# Minibinder mutations against an Edaphobacter response regulator receiver domain

A phenylalanine on a target helix, with valine and alanine close by, formed a hydrophobic patch in a site rimmed by polar and charged loops. The target was a response regulator receiver domain-containing protein from Edaphobacter, and a 73-residue minibinder lay across this site on three β-strands. All structures and effects were computed, with a structure prediction model scoring each interface, and none was confirmed by experiment.

Target sequence: MPNLAAVPSLLLADDNPVFLRALIEILEPDYEVVAALHEGAAVLDKVTALCPDLVILDISLGDMTGLEVLRRVKAAGCTVKAIFVTVHEDIDFVNAAFDIGASGYVFKSRVSEDLQRAISTVIKGGRFVSGGLSLPPQAEK

Starting binder: MKLESDFQIKIYGGKLIAENVFLIPRKSKGGKPIFQFIKLEFEYESPEELEKIKEKVEEIYEKIKKEIEKELQ

A model of the two together, with the target as the first chain:
Amino acid sequence: MPNLAAVPSLLLADDNPVFLRALIEILEPDYEVVAALHEGAAVLDKVTALCPDLVILDISLGDMTGLEVLRRVKAAGCTVKAIFVTVHEDIDFVNAAFDIGASGYVFKSRVSEDLQRAISTVIKGGRFVSGGLSLPPQAEK
Amino acid sequence: MKLESDFQIKIYGGKLIAENVFLIPRKSKGGKPIFQFIKLEFEYESPEELEKIKEKVEEIYEKIKKEIEKELQ
Repeated sequence: MPNLAAVPSLLLADDNPVFLRALIEILEPDYEVVAALHEGAAVLDKVTALCPDLVILDISLGDMTGLEVLRRVKAAGCTVKAIFVTVHEDIDFVNAAFDIGASGYVFKSRVSEDLQRAISTVIKGGRFVSGGLSLPPQAEK
Repeated sequence: MKLESDFQIKIYGGKLIAENVFLIPRKSKGGKPIFQFIKLEFEYESPEELEKIKEKVEEIYEKIKKEIEKELQ
């Protein structure tokens, strides 16, 4: 076991600047926020440059969807873990997110209660969904 | 100390979702601000109904913002 525990590094993307500041307040100092972006187009380049442990994405990023952002990240061969934080609580959005390879899905209405637990679960290799929704089956058996 | 807040509307699948975000400063020490997130969701069936809902959700945001600002004085 390493002698020093490094805090996980996070990249955030949300087009609401007040919400981004709220996320930083919730997350620091327990986690290191290495970037906070308000456009989806910047995410792939920043993930590549900064190599965060997790990305935290809104689905509605204005310039593109967070689902498209994650598709691009995965298509580039990046294995970064992803948690969506979003207003969309519909199971169809949850299923689409996990089909693309997300590890977590947190409702913005529950971010104060759920986000820290979601990150802890995902870092340990688990999956997390807010609101007691059933996790979709893993692809491939 | 000043309230930070924002209001955004998302429209999808015949629904309007209003995001009301407030980051409320603490008055007397360097503690973290208080985060409040209020989601309002409405279904609509016509463009006319959608426009009425847009106006209503913005009015609700402004009322909540004003009440919070009163509490900070």

Each mutant was made from, and compared with, the best design up to that point, called the template. Residues are the binder's unless labelled as the target's.

1. E19Q+F37E replaced E19 on strand 2, which touched target V87 and formed a salt bridge with target K108, and F37 on strand 3, which lay against target F19, V87, K108 and S109. The mutant was far inferior by the score and could not be placed reliably. Losing the ion pair or putting a charge on a largely nonpolar surface could have been responsible.

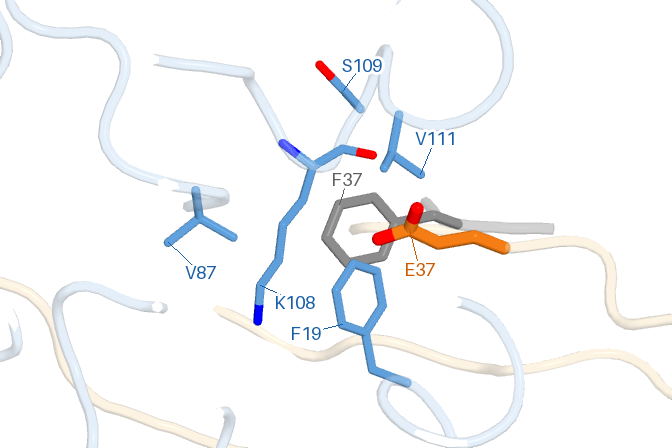
F37E overlaid on the template pose, with the old side chain gray, the new one orange and target F19, V87, K108, S109 and V111 blue. In every panel, a dashed line is a polar contact in that particular model; the text follows the consensus of the predictions, so the two can differ.

2. S5A+I17A trimmed S5 on strand 1, which grazed target V18, and I17 on strand 2, which rested on target V87. Predicted binding was much weaker, with no dependable binding mode. Since S5 made so little contact, lost hydrophobic cover over target V87 seemed the likelier cause.

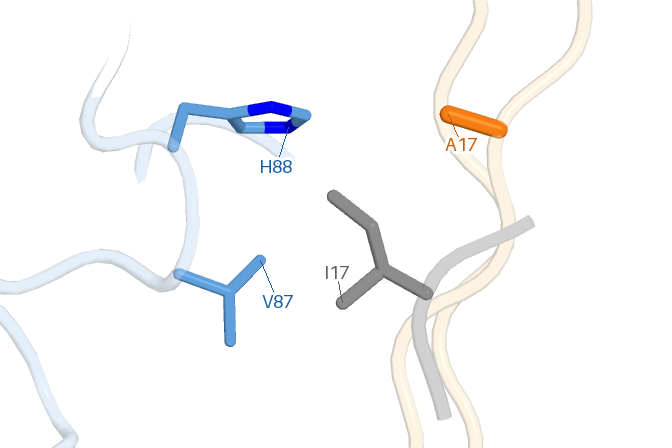
I17A overlaid on the template pose, beside target V87 and H88.

3. I17V+V21F shortened the side chain on target V87 and enlarged V21, which sat on strand 2 against target V18 and F19. The pair was predicted to diminish binding sharply, and the binder's position became uncertain. A ring may have been too bulky at position 21, although I17V could also have contributed.

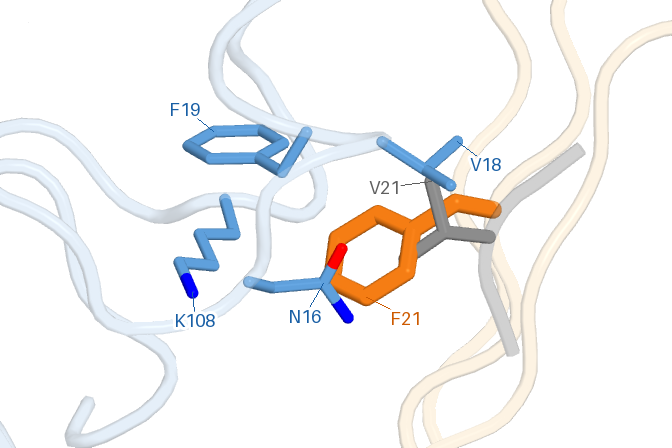
V21F with target N16, V18, F19 and K108.

4. K32R+F35L changed loop residue K32, hydrogen-bonded to the backbone of target E25, and F35 on strand 3, which contacted target F19, A22 and V111. The score was about level, and the template was kept. R32 preserved the hydrogen bond, while L35 touched only target A22, suggesting that the ring was dispensable.

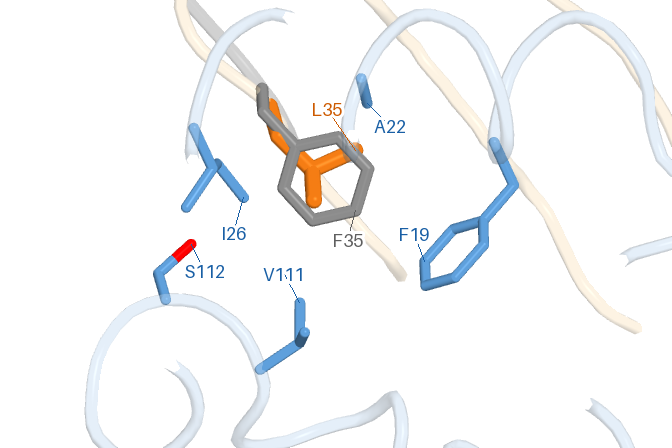
F35L with target F19, A22 and V111.

5. E19F+F37Y removed the acid paired with target K108 and added a hydroxyl to the ring lying on target F19, V87, K108 and S109. This mutant was predicted to bind far more weakly. The new phenylalanine touched target V87 and K108, while Y37 contacted only target S109, hydrogen-bonding to its backbone. These contacts apparently could not replace the salt bridge and the broad packing of F37.

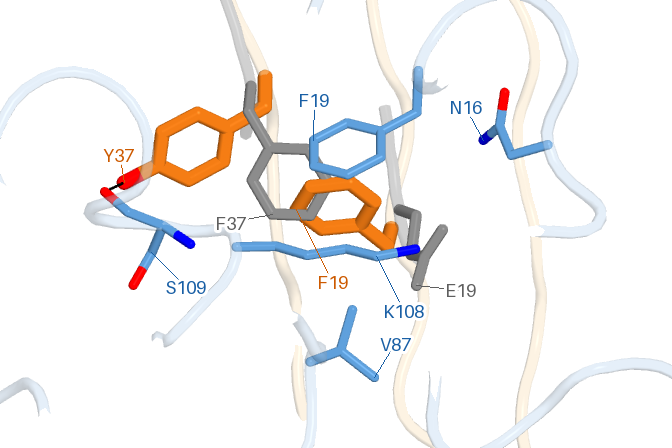
E19F+F37Y with target F19, V87, K108 and S109.

6. L23K+F37D put charges in place of L23, on strand 2 against target R21 and A22, and F37, which spanned target F19 and V87. The result was greatly inferior by the score, and no reliable complex emerged. Both mutations removed hydrophobic surface, and K23 may also have been repelled by target R21.

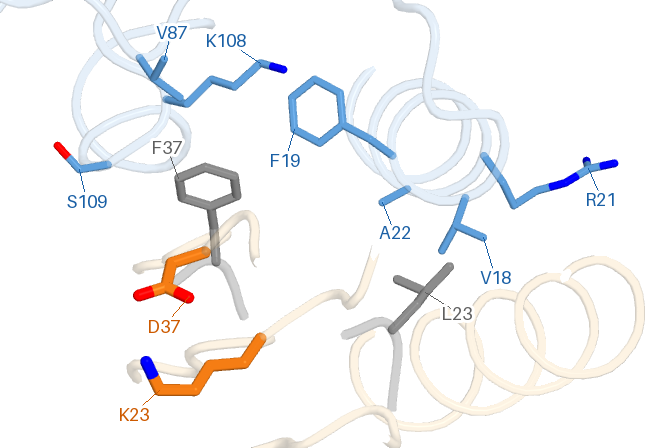
L23K+F37D with target F19, R21, A22, V87 and K108.

7. Q8F+F37M exchanged Q8 on strand 1, which touched target N16 and hydrogen-bonded to the backbone of target D15, along with the ring on target F19. The mutant was predicted to bind more weakly. F8 lay along target D15, N16 and P17 without the hydrogen bond, and D6 lost its packing. M37 kept target V87, K108 and S109 but missed target F19, so methionine may have been only a partial substitute.

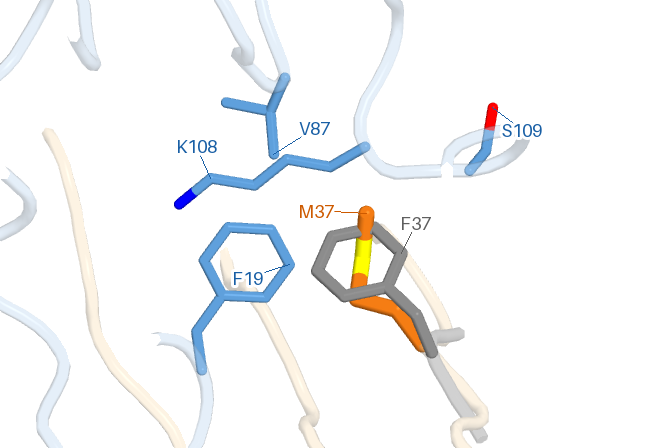
F37M with target F19, V87, K108 and S109.

8. Y12L+F35E replaced Y12, on strand 1 against target F93, and F35, on target F19, A22 and V111. Predicted binding fell steeply, leaving no trustworthy placement. A carboxylate probably suited that nonpolar patch poorly, though the effect of Y12L could not be separated.

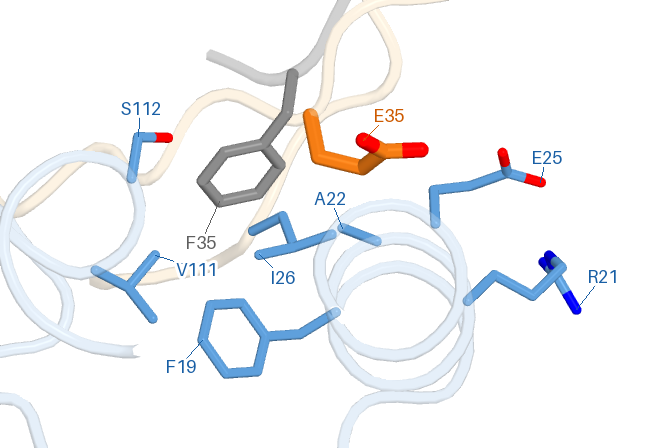
F35E overlaid on the template pose, near target F19, A22, E25 and V111.

9. E4Q+K32H altered E4 on strand 1, salt-bridged to target R21, and K32, bonded to the backbone of target E25. The mutant was inferior by the score. Q4 still touched target R21 and hydrogen-bonded to it, but H32 made no consistent contact. A new salt bridge from K27 to target E25 and packing of P33 against target I26 apparently did not compensate.

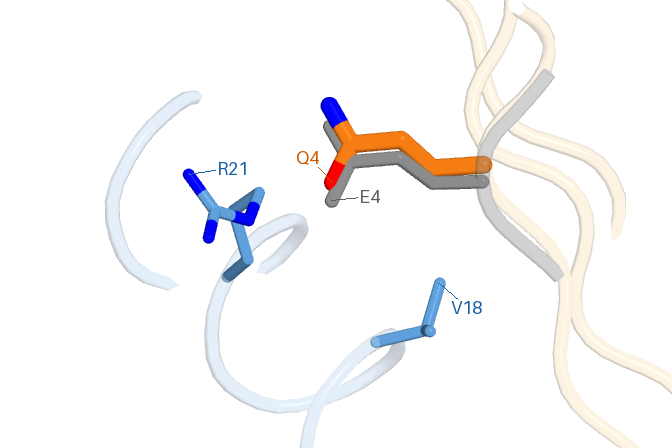
E4Q with target V18 and R21.

10. Q8H+V21E changed the glutamine beside target D15 and N16 and the valine on target V18 and F19. The mutations were predicted to diminish binding greatly, and the binder had no well-defined position. Glutamate may have been too long, or too costly to strip of water, at position 21.

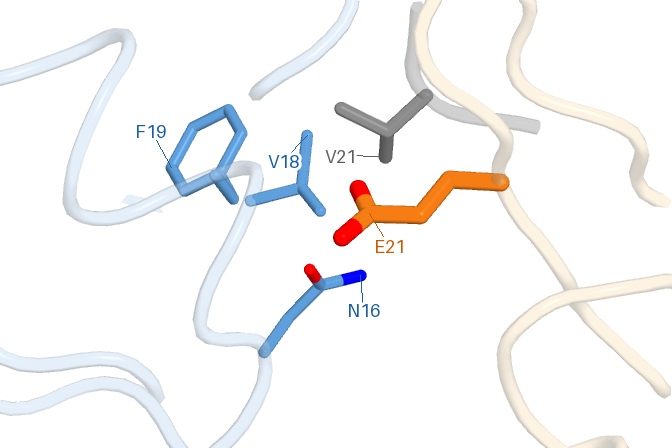
V21E overlaid on the template pose, with target N16, V18 and F19.

11. D6G+F35Y removed a strand 1 side chain that hydrogen-bonded to target N16 and touched target V18, and added a hydroxyl to the ring on target F19, A22 and V111. The mutant was far inferior by the score, with no convincing docked structure. Glycine may have loosened the strand, or the hydroxyl may have fitted the nonpolar patch badly.

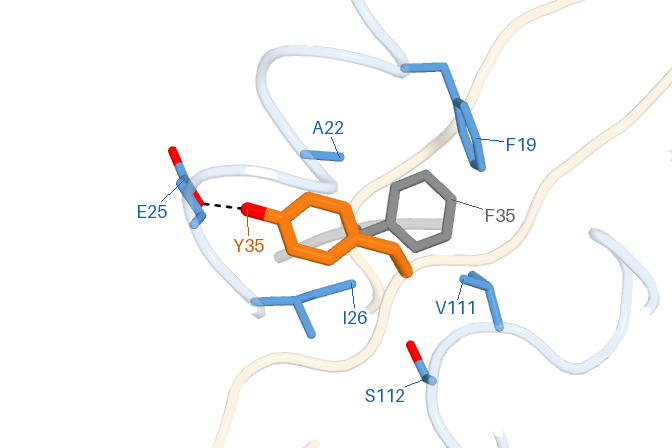
F35Y with target F19, A22, I26 and V111.

12. Q8K+Y12H replaced the glutamine at target D15 and N16 and the tyrosine on target F93. Predicted binding was essentially unchanged, and neither mutation was carried forward. K8 stayed against target N16 without the backbone hydrogen bond, and H12 still met target F93. E19 now packed against target K108 but lay near the like charges of target D14 and D15. A smaller ring seemed adequate at position 12.

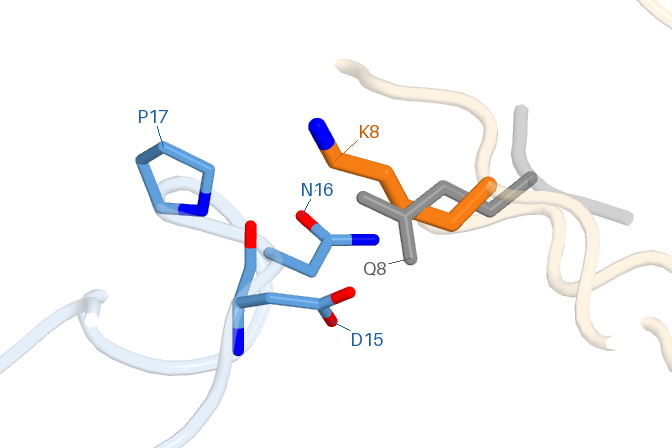
Q8K with target D15, N16 and P17.

13. Y12N+K39V changed the ring on target F93 and K39 on strand 3, which hydrogen-bonded to the backbone of target V87 and paired with target E89. The mutant was predicted to bind much more weakly. N12 had no lasting contact, and V39 merely rested on target V87. The lost ring packing and polar bonds could each have mattered.

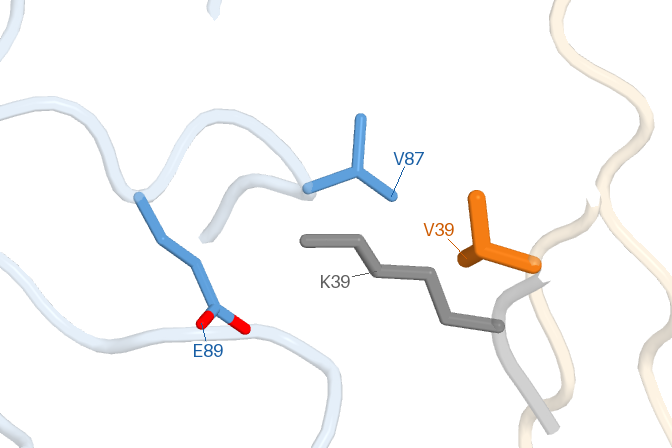
K39V with target V87 and E89.

14. V21I+P33Y enlarged the valine on target V18 and F19 and replaced a loop proline resting on target E25. By the score, this was far inferior. I21 additionally reached target N16, but Y33 only brushed target R21 and E25, K32 lost its hydrogen bond, and F37 left target F19. Extra bulk at position 21 or a reshaped loop may have shifted the sheet.

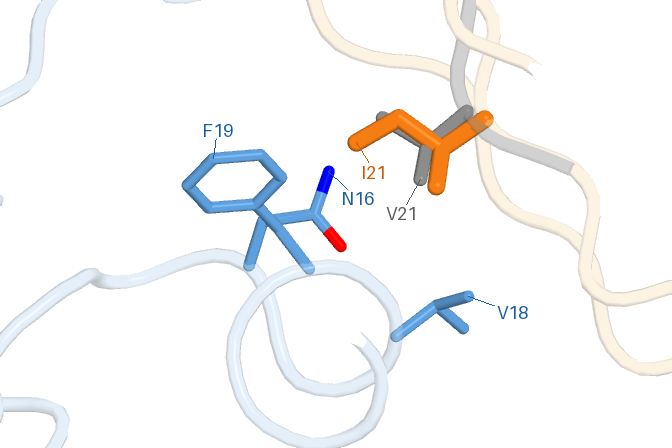
V21I with target N16, V18 and F19.

15. D6N+K39R neutralized the aspartate at target N16 and V18 and lengthened the basic residue bonded to target V87 and E89. The pair was predicted to boost binding, and this mutant became the template. N6 kept the aspartate's contacts, and R39 kept both polar bonds while adding packing against target E89, although K10 lost its salt bridge to target D58. The added packing, or less negative charge near target D14 and D15, could explain the gain.

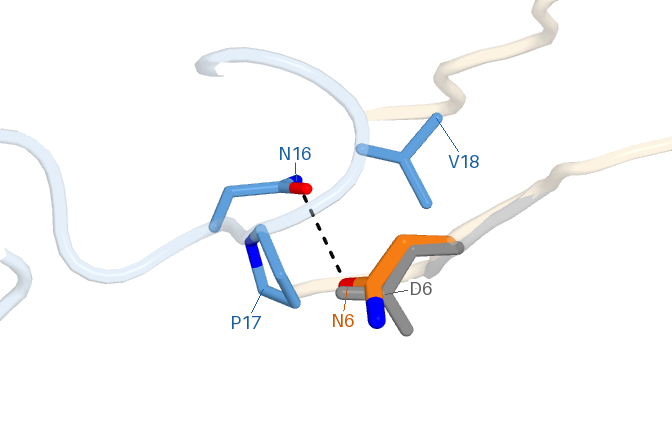
D6N with target N16, P17 and V18.

16. S5P+Q8L, made on the D6N+K39R template, changed the serine skimming target V18 and the glutamine against target N16. Binding was predicted to be far weaker, and the binder could not be positioned with confidence. Proline lacks a backbone amide hydrogen and may have disrupted strand 1, though Q8L could have shared the blame.

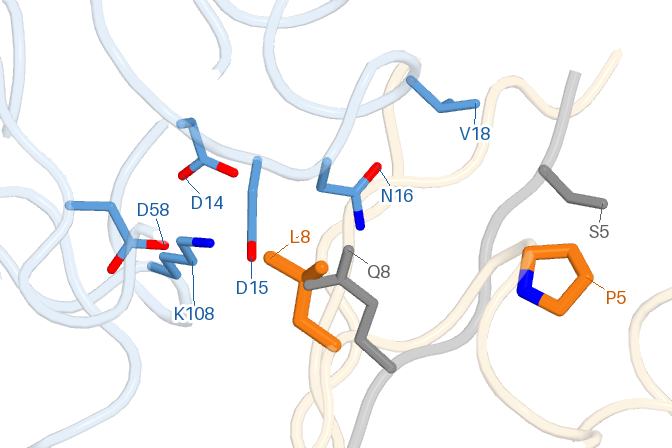
S5P+Q8L overlaid on the template pose, near target D15, N16 and V18.

17. V21S+F35L placed smaller side chains where V21 met target V18 and F19 and where F35 met target F19, A22 and V111. The mutant was predicted to bind more tightly and became the template. S21 hydrogen-bonded to target N16 while still touching target V18, L35 lay on target F19 and A22, and E19 no longer sat close to the like charge of target D58. Because F35L had made little difference in mutant 4, serine was the likelier source of the gain, but neither mutation was tested alone.

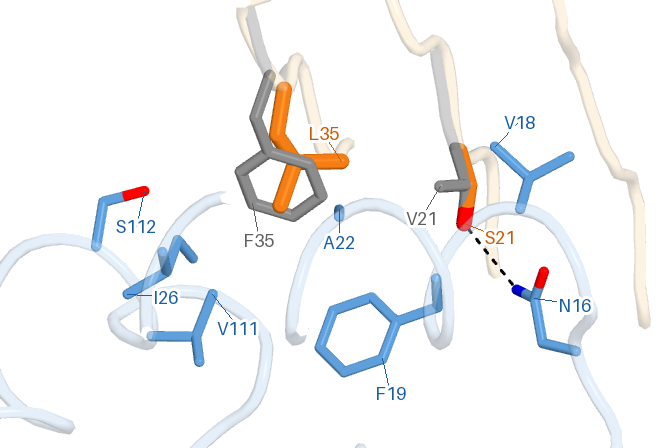
V21S+F35L with target N16, V18, F19, A22 and V111.

The best design was mutant 17, which carried D6N+V21S+F35L+K39R. It was far superior to the starting binder by the score, and its interface was predicted with confidence.

Final binder: MKLESNFQIKIYGGKLIAENSFLIPRKSKGGKPILQFIRLEFEYESPEELEKIKEKVEEIYEKIKKEIEKELQ

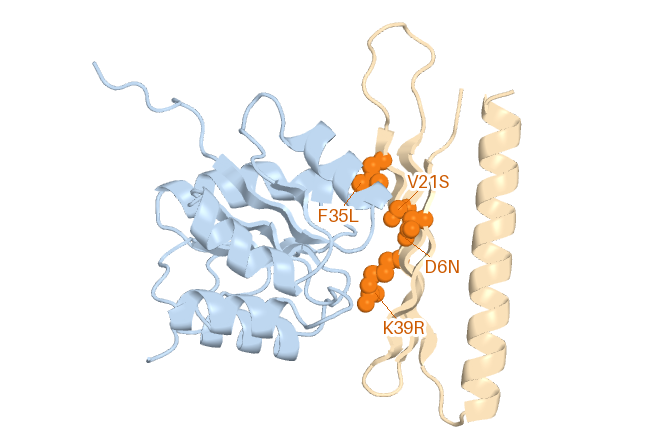
The final complex, with the target pale blue, the binder pale orange and the side chains that differ from the start as orange spheres.

The predictions favored a hydrophobic center, although paired mutations left each position's role an inference. F37 spanned target F19, V87, K108 and S109, and every mutant that replaced it was inferior. Around it, I17 covered target V87, L23 lay on target R21 and A22, leucine or phenylalanine served at position 35, and a ring at position 12 met target F93. Position 21 favored a small side chain, with serine able to bond to target N16.

At the rim, the predictions favored complementary polar groups: acids at positions 4 and 19 for target R21 and K108, a long basic residue at 39 for target E89 and the backbone of target V87, lysine or arginine at 32 for the backbone of target E25, and asparagine at 6 beside target N16. They disfavored charges at 21, 23, 35 or 37, added bulk at 21, tyrosine at 35 or 37, a shorter side chain at 17, and glycine or proline in strand 1.